Scientist: The target is mitochondrial monothiol glutaredoxin-5 from Dikarya.

Target sequence: MSAVFRQSLGLLRSAPARGSLLCNPTRACFTPTYTSLTRLLSTEARAKIDSAVKSNPLVIFMKGTPDMPMCGFSRAVIQVMQVQGVKPELLKTFNCLEDQELREGIKEYSDWPTIPQVYVDGEFVGGCDIVINMHQSGELEDLLEKNGLLLPLNEEAAKAQA

Starting minibinder: SLPREARELIEELKRLLKVAKPQDRQLIRIHIERGKKYLQIFMEKKAAYRRAMREGASEEVIMRRKEEAEQAAIKLVRAMEMMRNLIAIVRAD

Folding the sequences together gives this model.
């Protein structure tokens, strides 16, 4: 059954050999290539992404910047962090619109298909919907406080008001 | 007082909601509801503490009610700080 080996010429046969096939080349261009391309991008890009999320206590991959978010979901995540009172010096953002390798790599790294993506202490937390839900429930506040990311609250003054 | 200050922040958010851009409305609504929730909890826990003191409850009950009111105050103050932060963000827009 040598036909099976042709389909696994780097590919699982969701997509094929002879080419993917859109352009002109032919025999080798397309099908094997996307698995190989994904793997190559993942290896080097993965290492850079892994370093970024592990070196910084709070990381957000977003479209745009905190001052100029370029999509509503990225804007919502940044606003939530600002509302929470995150220490500004601890918030690290990466603008995926400036770096296509990063944009595609972060989706593979997290196995999450959308941007924005939030990482706390090297762990993937979620995208916009998850962060909003955690904000509403108070779970985001607890996560951020546990990791030392929030500006301090004077708890003794608050207790005195009880 | 905390209840007065919390109500003022809630009313300010209600005013901002009327003129807010569509993309800000969900977050404003979230914080109006969070503010109301923690204000209500604080008022209930403080009333329970005052009642325990007035009625001469055991020392154990009185201290438990005090701790609950203190924790509710911390939660309310944090909710108020978030409301202040949101007001600043929306006004900068």
């Amino acid at each position: 059954m040598s036909a099976v080996f042709r389909q696994s010429l780097g590919l699982l046969r969701s997509a094929p050999a002879r080419g993917s096939l859109l352009c002109n080349p032919t025999r080798a261009c397309f099908t094997p290539t996307y698995t190989s391309l994904t793997r190559l991008l993942s290896t080097e890009a993965r290492a850079k992404i892994d370093s970024a999320v592990k070196s910084n206590p709070l990381v957000i991959f977003m479209k745009g910047t905190p001052d100029m978010p370029m999509c509503g979901f990225s804007r919502a995540v940044i606003q939530v962090m600002q509302v929470q009172g995150v220490k500004p010096e601890l918030l690290k953002t990466f603008n995926c619109l400036e770096d296509q390798e990063l944009r595609e790599g972060i989706k593979e790294y997290s196995d999450w298909p959308t941007i924005p993506q939030v990482y706390v202490d090297g762990e993937f937390v979620g995208g916009c919907d998850i962060v909003i839900n955690m904000h509403q429930s108070g779970e985001l506040e607890d996560l951020l406080e546990k990791n030392g990311l929030l500006l301090p609250l004077n708890e003794e003054a608050a207790k005195a008001q009880a | 007082s905390l209840p007065r200050e919390a109500r003022e922040l809630i009313e300010e958010l209600k005013r901002l909601l009327k003129v807010a851009k569509p993309q800000d409305r969900q977050l404003i609504r979230i914080h109006i509801e969070r503010g109301k929730k923690y204000l209500q909890i604080f008022m209930e826990k403080k009333a329970a503490y005052r009642r325990a003191m007035r009625e001469g409850a055991s020392e154990e009950v009185i201290m438990r009610r005090k701790e609950e009111a203190e924790q509710a105050a911390i939660k309310l103050v944090r909710a108020m700080e978030m409301m202040r932060n949101l007001i600043a963000i929306v006004r900068a827009d």

All structures and binding outcomes here are computed predictions, not laboratory measurements.

What happens with the binder changes Q23D and I74H?

Colleague: Gln23, in helix 2, rests against the target's Arg75, and Ile74, in helix 3, against its Glu155 and Lys159. The design is predicted to bind worse, so the starting sequence remains the baseline. Asp23 hardly reaches Arg75, while His74 trades isoleucine's contacts for a hydrogen bond to target Glu145. Binder Leu27, Phe42 and Glu70 also lose packing. Either change could be responsible.

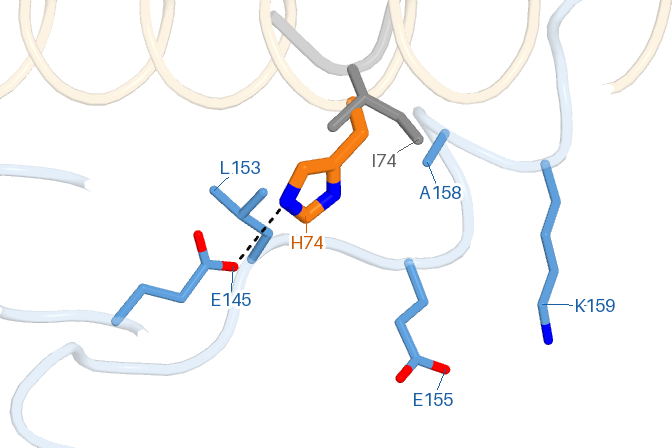
I74H near target Glu145, Glu155 and Lys159, with the old side chain gray, the new one orange and target residues blue. Dashes in these pictures mark polar contacts in a single prediction; some don't hold up in repeat predictions, and the text doesn't count them.

Scientist: What about E70G, in helix 3?

Colleague: Glu70 lies against the target's Lys159. Predicted affinity falls. Glycine only grazes Lys159 and nearby Ala162, although binder Glu67 gains a salt bridge to that lysine. Losing the side chain probably costs packing, and glycine may also loosen the helix.

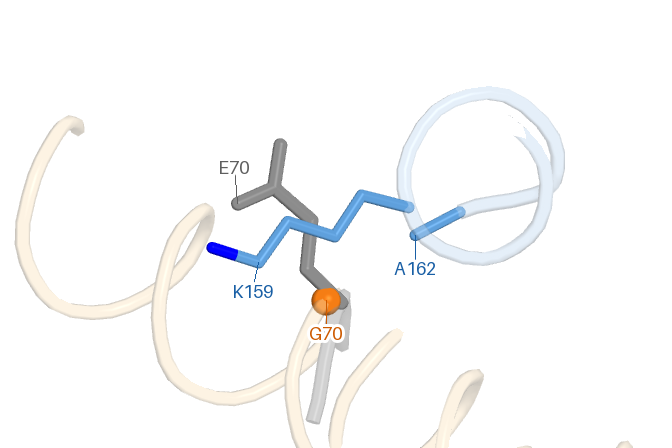
E70G with target Lys159 and Ala162.

Scientist: And A73I, one turn along?

Colleague: Ala73 makes only faint contact with the target's Ala158 and Ala162. This design comes out behind in the prediction. Isoleucine presses against both, and against Lys159, but binder Leu2, Leu27 and His31 lose packing elsewhere. The extra bulk may shift how the whole binder sits.

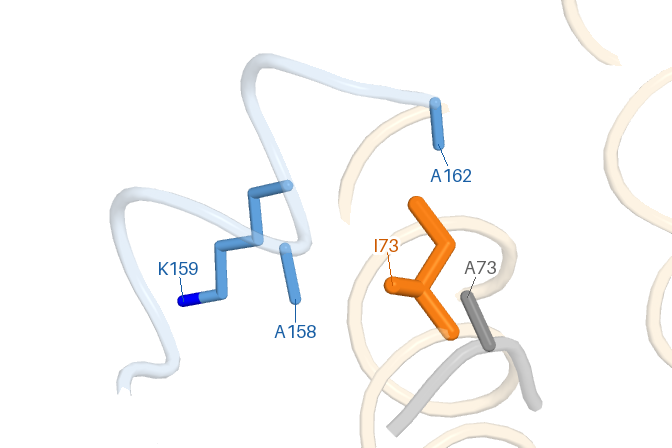
A73I with target Ala158, Lys159 and Ala162.

Scientist: How does E70S fare?

Colleague: It again replaces the glutamate beside target Lys159, and predicted binding is reduced. Serine still meets that lysine, and binder Ala73 settles against target Ala158, but binder Asp24, Leu27 and His31 lose contacts. Taken with glycine, this suggests that a long, acidic side chain suits the lysine's neighbourhood.

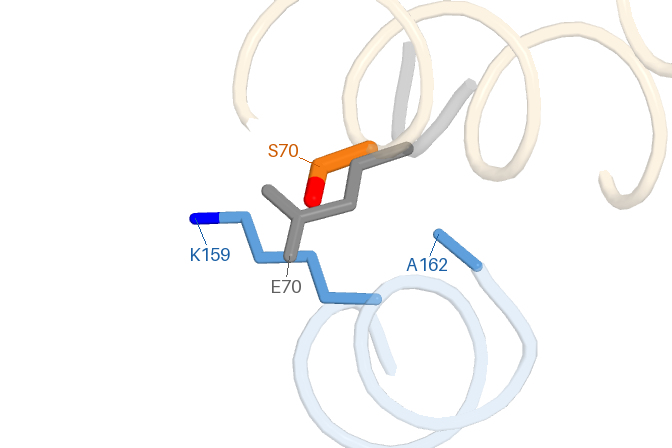
E70S beside target Lys159 and Ala162.

Scientist: What does I74K do?

Colleague: It replaces the isoleucine lying across target Glu155 and Lys159, and is predicted to destabilize the complex. Lysine only skims the target's Leu153, Glu155 and Ala158. Binder Phe42, Glu70 and Val77 lose packing, while Leu2 and Glu81 gain contacts. A flexible, charged side chain seems to fill this spot less well than a compact hydrophobic one.

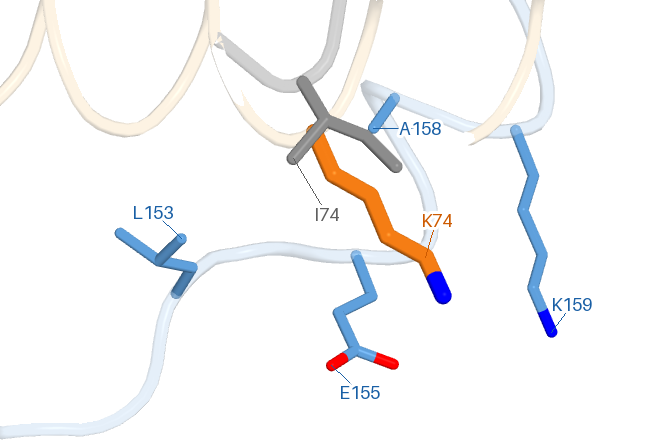
I74K among target Leu153, Glu155, Ala158 and Lys159.

Scientist: What about K46Q, in helix 2?

Colleague: Lys46 donates a hydrogen bond to the backbone of target Gln161. Predicted binding is essentially unchanged, and the baseline is still the starting sequence. Glutamine bonds to the backbone of both Gln161 and Ala162, while binder Leu27 and His31 lose packing. A neutral donor can apparently stand in for the charged one.

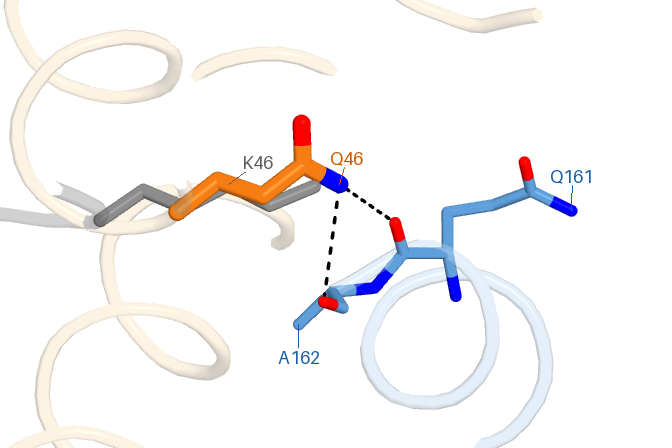
K46Q with target Gln161 and Ala162.

Scientist: And Q26R together with N85R?

Colleague: Gln26, in helix 2, just brushes target Ile132. Asn85, in helix 3, touches target Val83 and hydrogen-bonds to its backbone. Predicted affinity rises, and this design becomes the baseline. Arg26 lies against Ile132, while Arg85 keeps the Val83 contacts, bonds to the backbone of target Gln84 and reaches its neighbour Gly85. Binder His31 loses packing with target His135. Arginine's long stem and hydrogen-bonding tip probably help it span these gaps, but neither change can be credited alone.

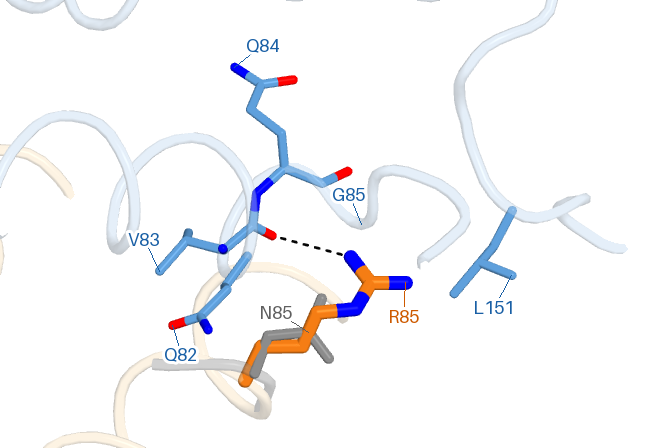
N85R with target Val83, Gln84 and Gly85.

Scientist: What does R34N do on that baseline?

Colleague: Arg34, in helix 2, forms a salt bridge with target Glu141. The design is predicted to bind better, so the change is carried forward. Asparagine gives up the bridge and hydrogen-bonds to the backbone of target Gln136. An exposed salt bridge can be worth little in water, and a shorter side chain may be less costly to hold in place.

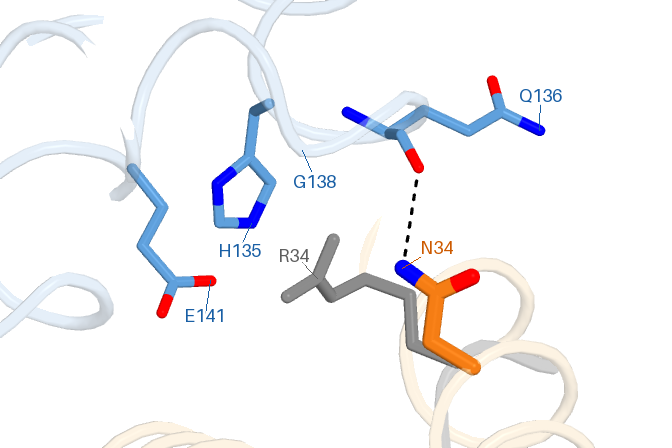
R34N near target His135, Gln136 and Glu141.

Scientist: How about I30H with A73M?

Colleague: Ile30, in helix 2, leans on target Gln136, and Ala73 sits at the fringe of target Ala158 and Ala162. The pair comes out behind in the prediction and is dropped. His30 still meets Gln136, and Met73 fits against target Ala158 and Lys159. However, binder Arg26 loses its packing with target Ile132 and a hydrogen bond to Asn133, and binder Phe42 leaves Ala162. Bulk at position 73 may again disturb the fit, though the histidine could equally be responsible.

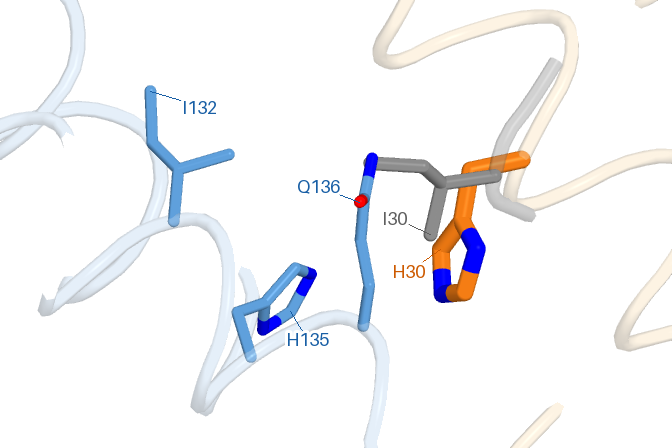
I30H with target Ile132, His135 and Gln136.

Scientist: What happens with K75R in the binder's helix 3?

Colleague: Lys75 has only glancing contact with target Glu141. Predicted affinity stays about level, so lysine remains. The arginine finds no lasting partner on the target, which probably explains why this charge-preserving swap matters little.

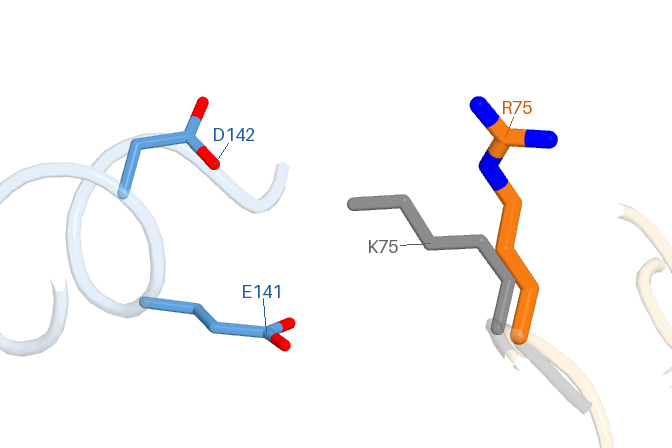
K75R near target Glu141 and Asp142.

Scientist: And I74R?

Colleague: Ile74 still spans target Glu155 and Lys159. With arginine, predicted binding is reduced. It keeps only the Glu155 contact, while binder Glu70 parts from Lys159 and binder Lys46 from target Gln161 and Ala162. Positive charge near Lys159 may be unwelcome, as with I74K, or the long side chain may simply fit poorly.

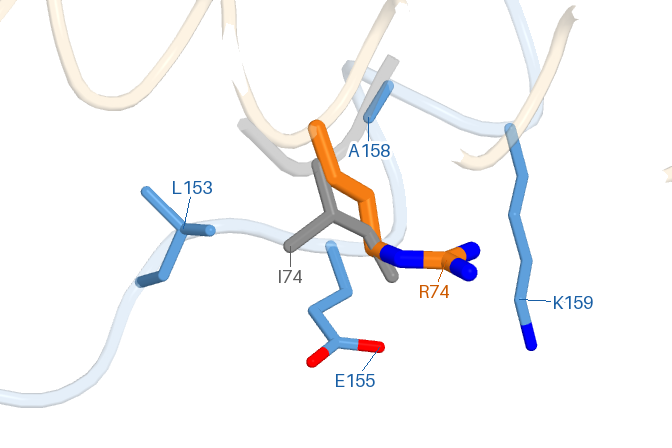
I74R among target Leu153, Glu155, Ala158 and Lys159.

Scientist: How does Q23H compare with the baseline?

Colleague: Gln23 sits alongside the target's Arg75. The two designs come out about even in the prediction, and glutamine stays. Histidine preserves the contact and adds a hydrogen bond to that arginine. The new bond may merely replace one made with water, leaving little net gain.

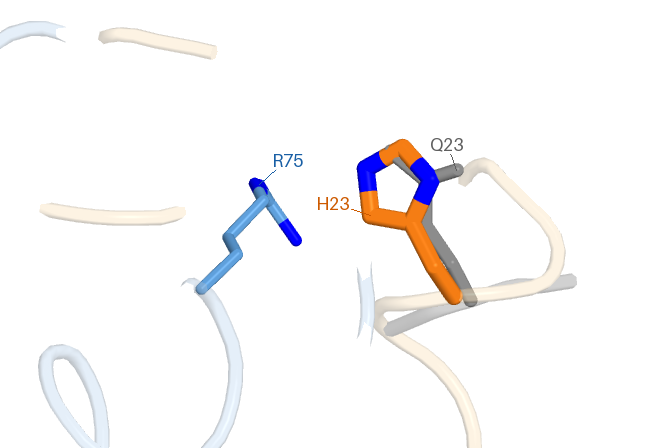
Q23H beside target Arg75.

Scientist: What about I89W, in helix 3?

Colleague: Ile89 rests on target Gln79. Predicted binding is roughly unchanged, so the change is not kept. Tryptophan covers the target's Gln79 and Gln82, and binder Leu27 regains contact with Gln79. There seems to be room for a large ring, but little reward for laying it over these polar residues.

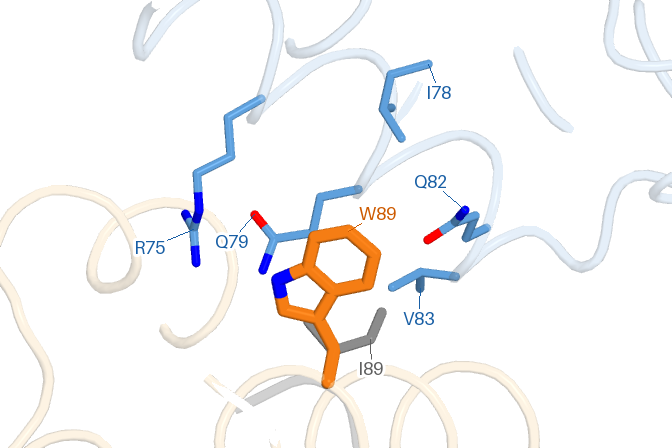
I89W with target Gln79, Gln82 and Val83.

Scientist: What does I30A do?

Colleague: It shortens the side chain that meets target Gln136. Predicted affinity falls. Alanine scarcely reaches Gln136, binder Arg26 loses its hold on target Ile132 and Asn133, and binder Lys46 loses contact with target Ala162. Arg26 also slips in the design containing His30, so isoleucine's shape may help support this patch.

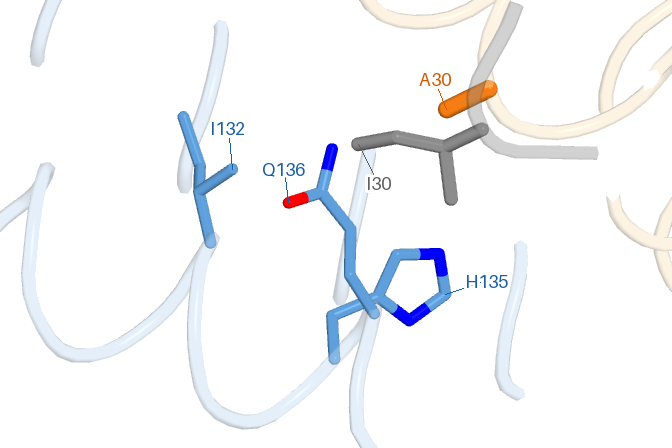
I30A near target Ile132, His135 and Gln136.

Scientist: And I74F?

Colleague: Here an aromatic ring replaces the isoleucine on target Glu155 and Lys159. The design is predicted to bind worse. Phenylalanine lies against the target's Leu153, Glu155 and Ala158 but leaves Lys159, and binder Lys46 loses contact with target Ala162. Every replacement tried at position 74 gives up Lys159, which suggests that isoleucine's shape matters beyond its hydrophobicity.

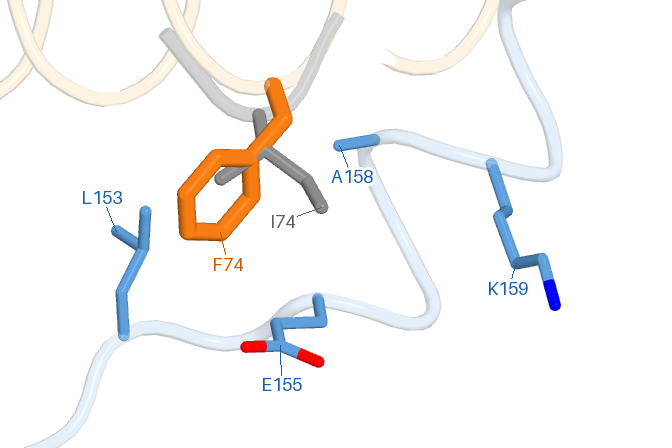
I74F among target Leu153, Glu155, Ala158 and Lys159.

Scientist: What happens with L27T and N34S, both in helix 2?

Colleague: Leu27 nestles against target Val80, and Asn34 bonds to the backbone of target Gln136. Together the changes are predicted to destabilize the complex, and neither is kept. Thr27 only brushes target Gln79, and Ser34 has no stable partner. Binder Asp24 gains a hydrogen bond to Gln79, while binder Arg26 loses its bond to target Asn133. Both replacements may be too short, but their effects cannot be separated.

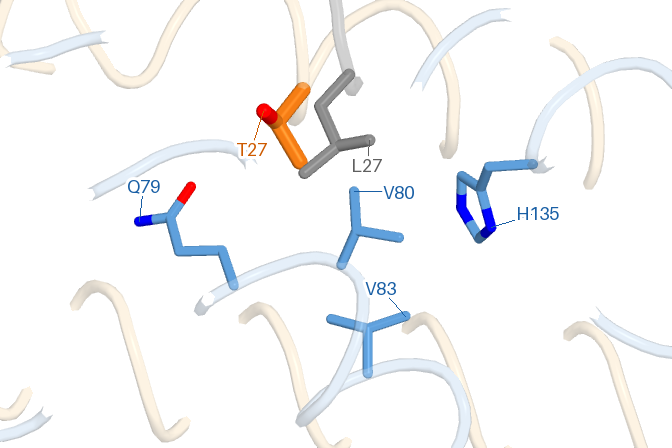
L27T with target Gln79, Val80 and Val83.

Scientist: How about H31Q, in the same helix?

Colleague: His31 hydrogen-bonds to the target's His135. Predicted binding is improved, and the change joins the baseline. Glutamine keeps that bond and also rests against target Val83, while binder Leu27 picks up target Gln79. A flexible amide probably serves the polar and hydrophobic neighbours together more easily than a rigid ring.

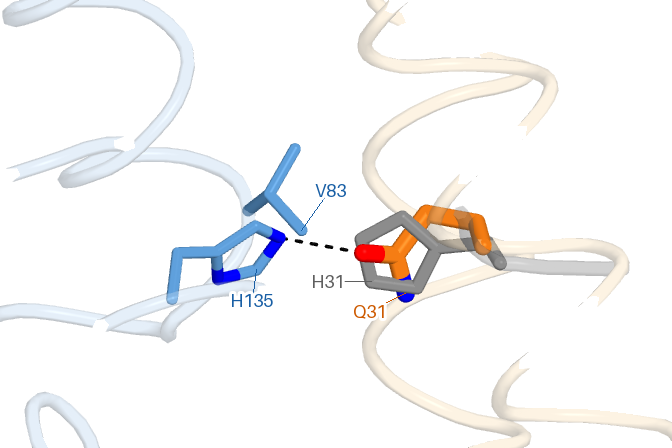
H31Q with target Val83 and His135.

Scientist: Which design is best overall?

Colleague: The one carrying Q26R, H31Q, R34N and N85R. It is predicted to bind far better than the starting design, and its interface is modelled with confidence.

Final sequence: SLPREARELIEELKRLLKVAKPQDRRLIRIQIENGKKYLQIFMEKKAAYRRAMREGASEEVIMRRKEEAEQAAIKLVRAMEMMRRLIAIVRAD

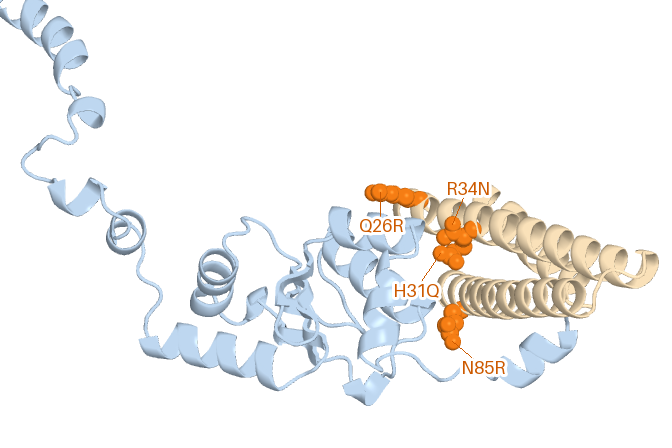
The final complex, with the target pale blue, the binder pale orange and the side chains that differ from the start as orange spheres.

Scientist: So what does this target want from a binder?

Colleague: The predictions favor two helices with hydrophobic side chains at the centre of the interface. Binder Leu27, Met82, Leu86 and Ile89 cover the target helix from Gln79 to Gln84, and a long donor, binder Arg85, reaches the backbone at its end. Acidic Asp24 and Asp93 on the binder pair with target Arg75, while basic Lys75 and Arg78 on the binder pair with target Glu141.

Along the target's Asp129 to Gln136, they favor binder Ile30 for packing and the amides Gln31 and Asn34 for hydrogen bonds. Binder Arg26 engages target Asp129, Ile132 and Asn133, though its predicted benefit is seen only together with Arg85. Against the target's Leu153 to Ala162, they favor a binder with acidic Glu70, small Ala73, branched Ile74 and Val77, and a hydrogen-bond donor at position 46.

They disfavor shortening binder residue 30 or 70, adding bulk at 73, and putting basic or aromatic side chains at 74. Extra contacts at 23 and 89 bring no clear predicted gain, so a new contact is best judged alongside what happens across the rest of the interface.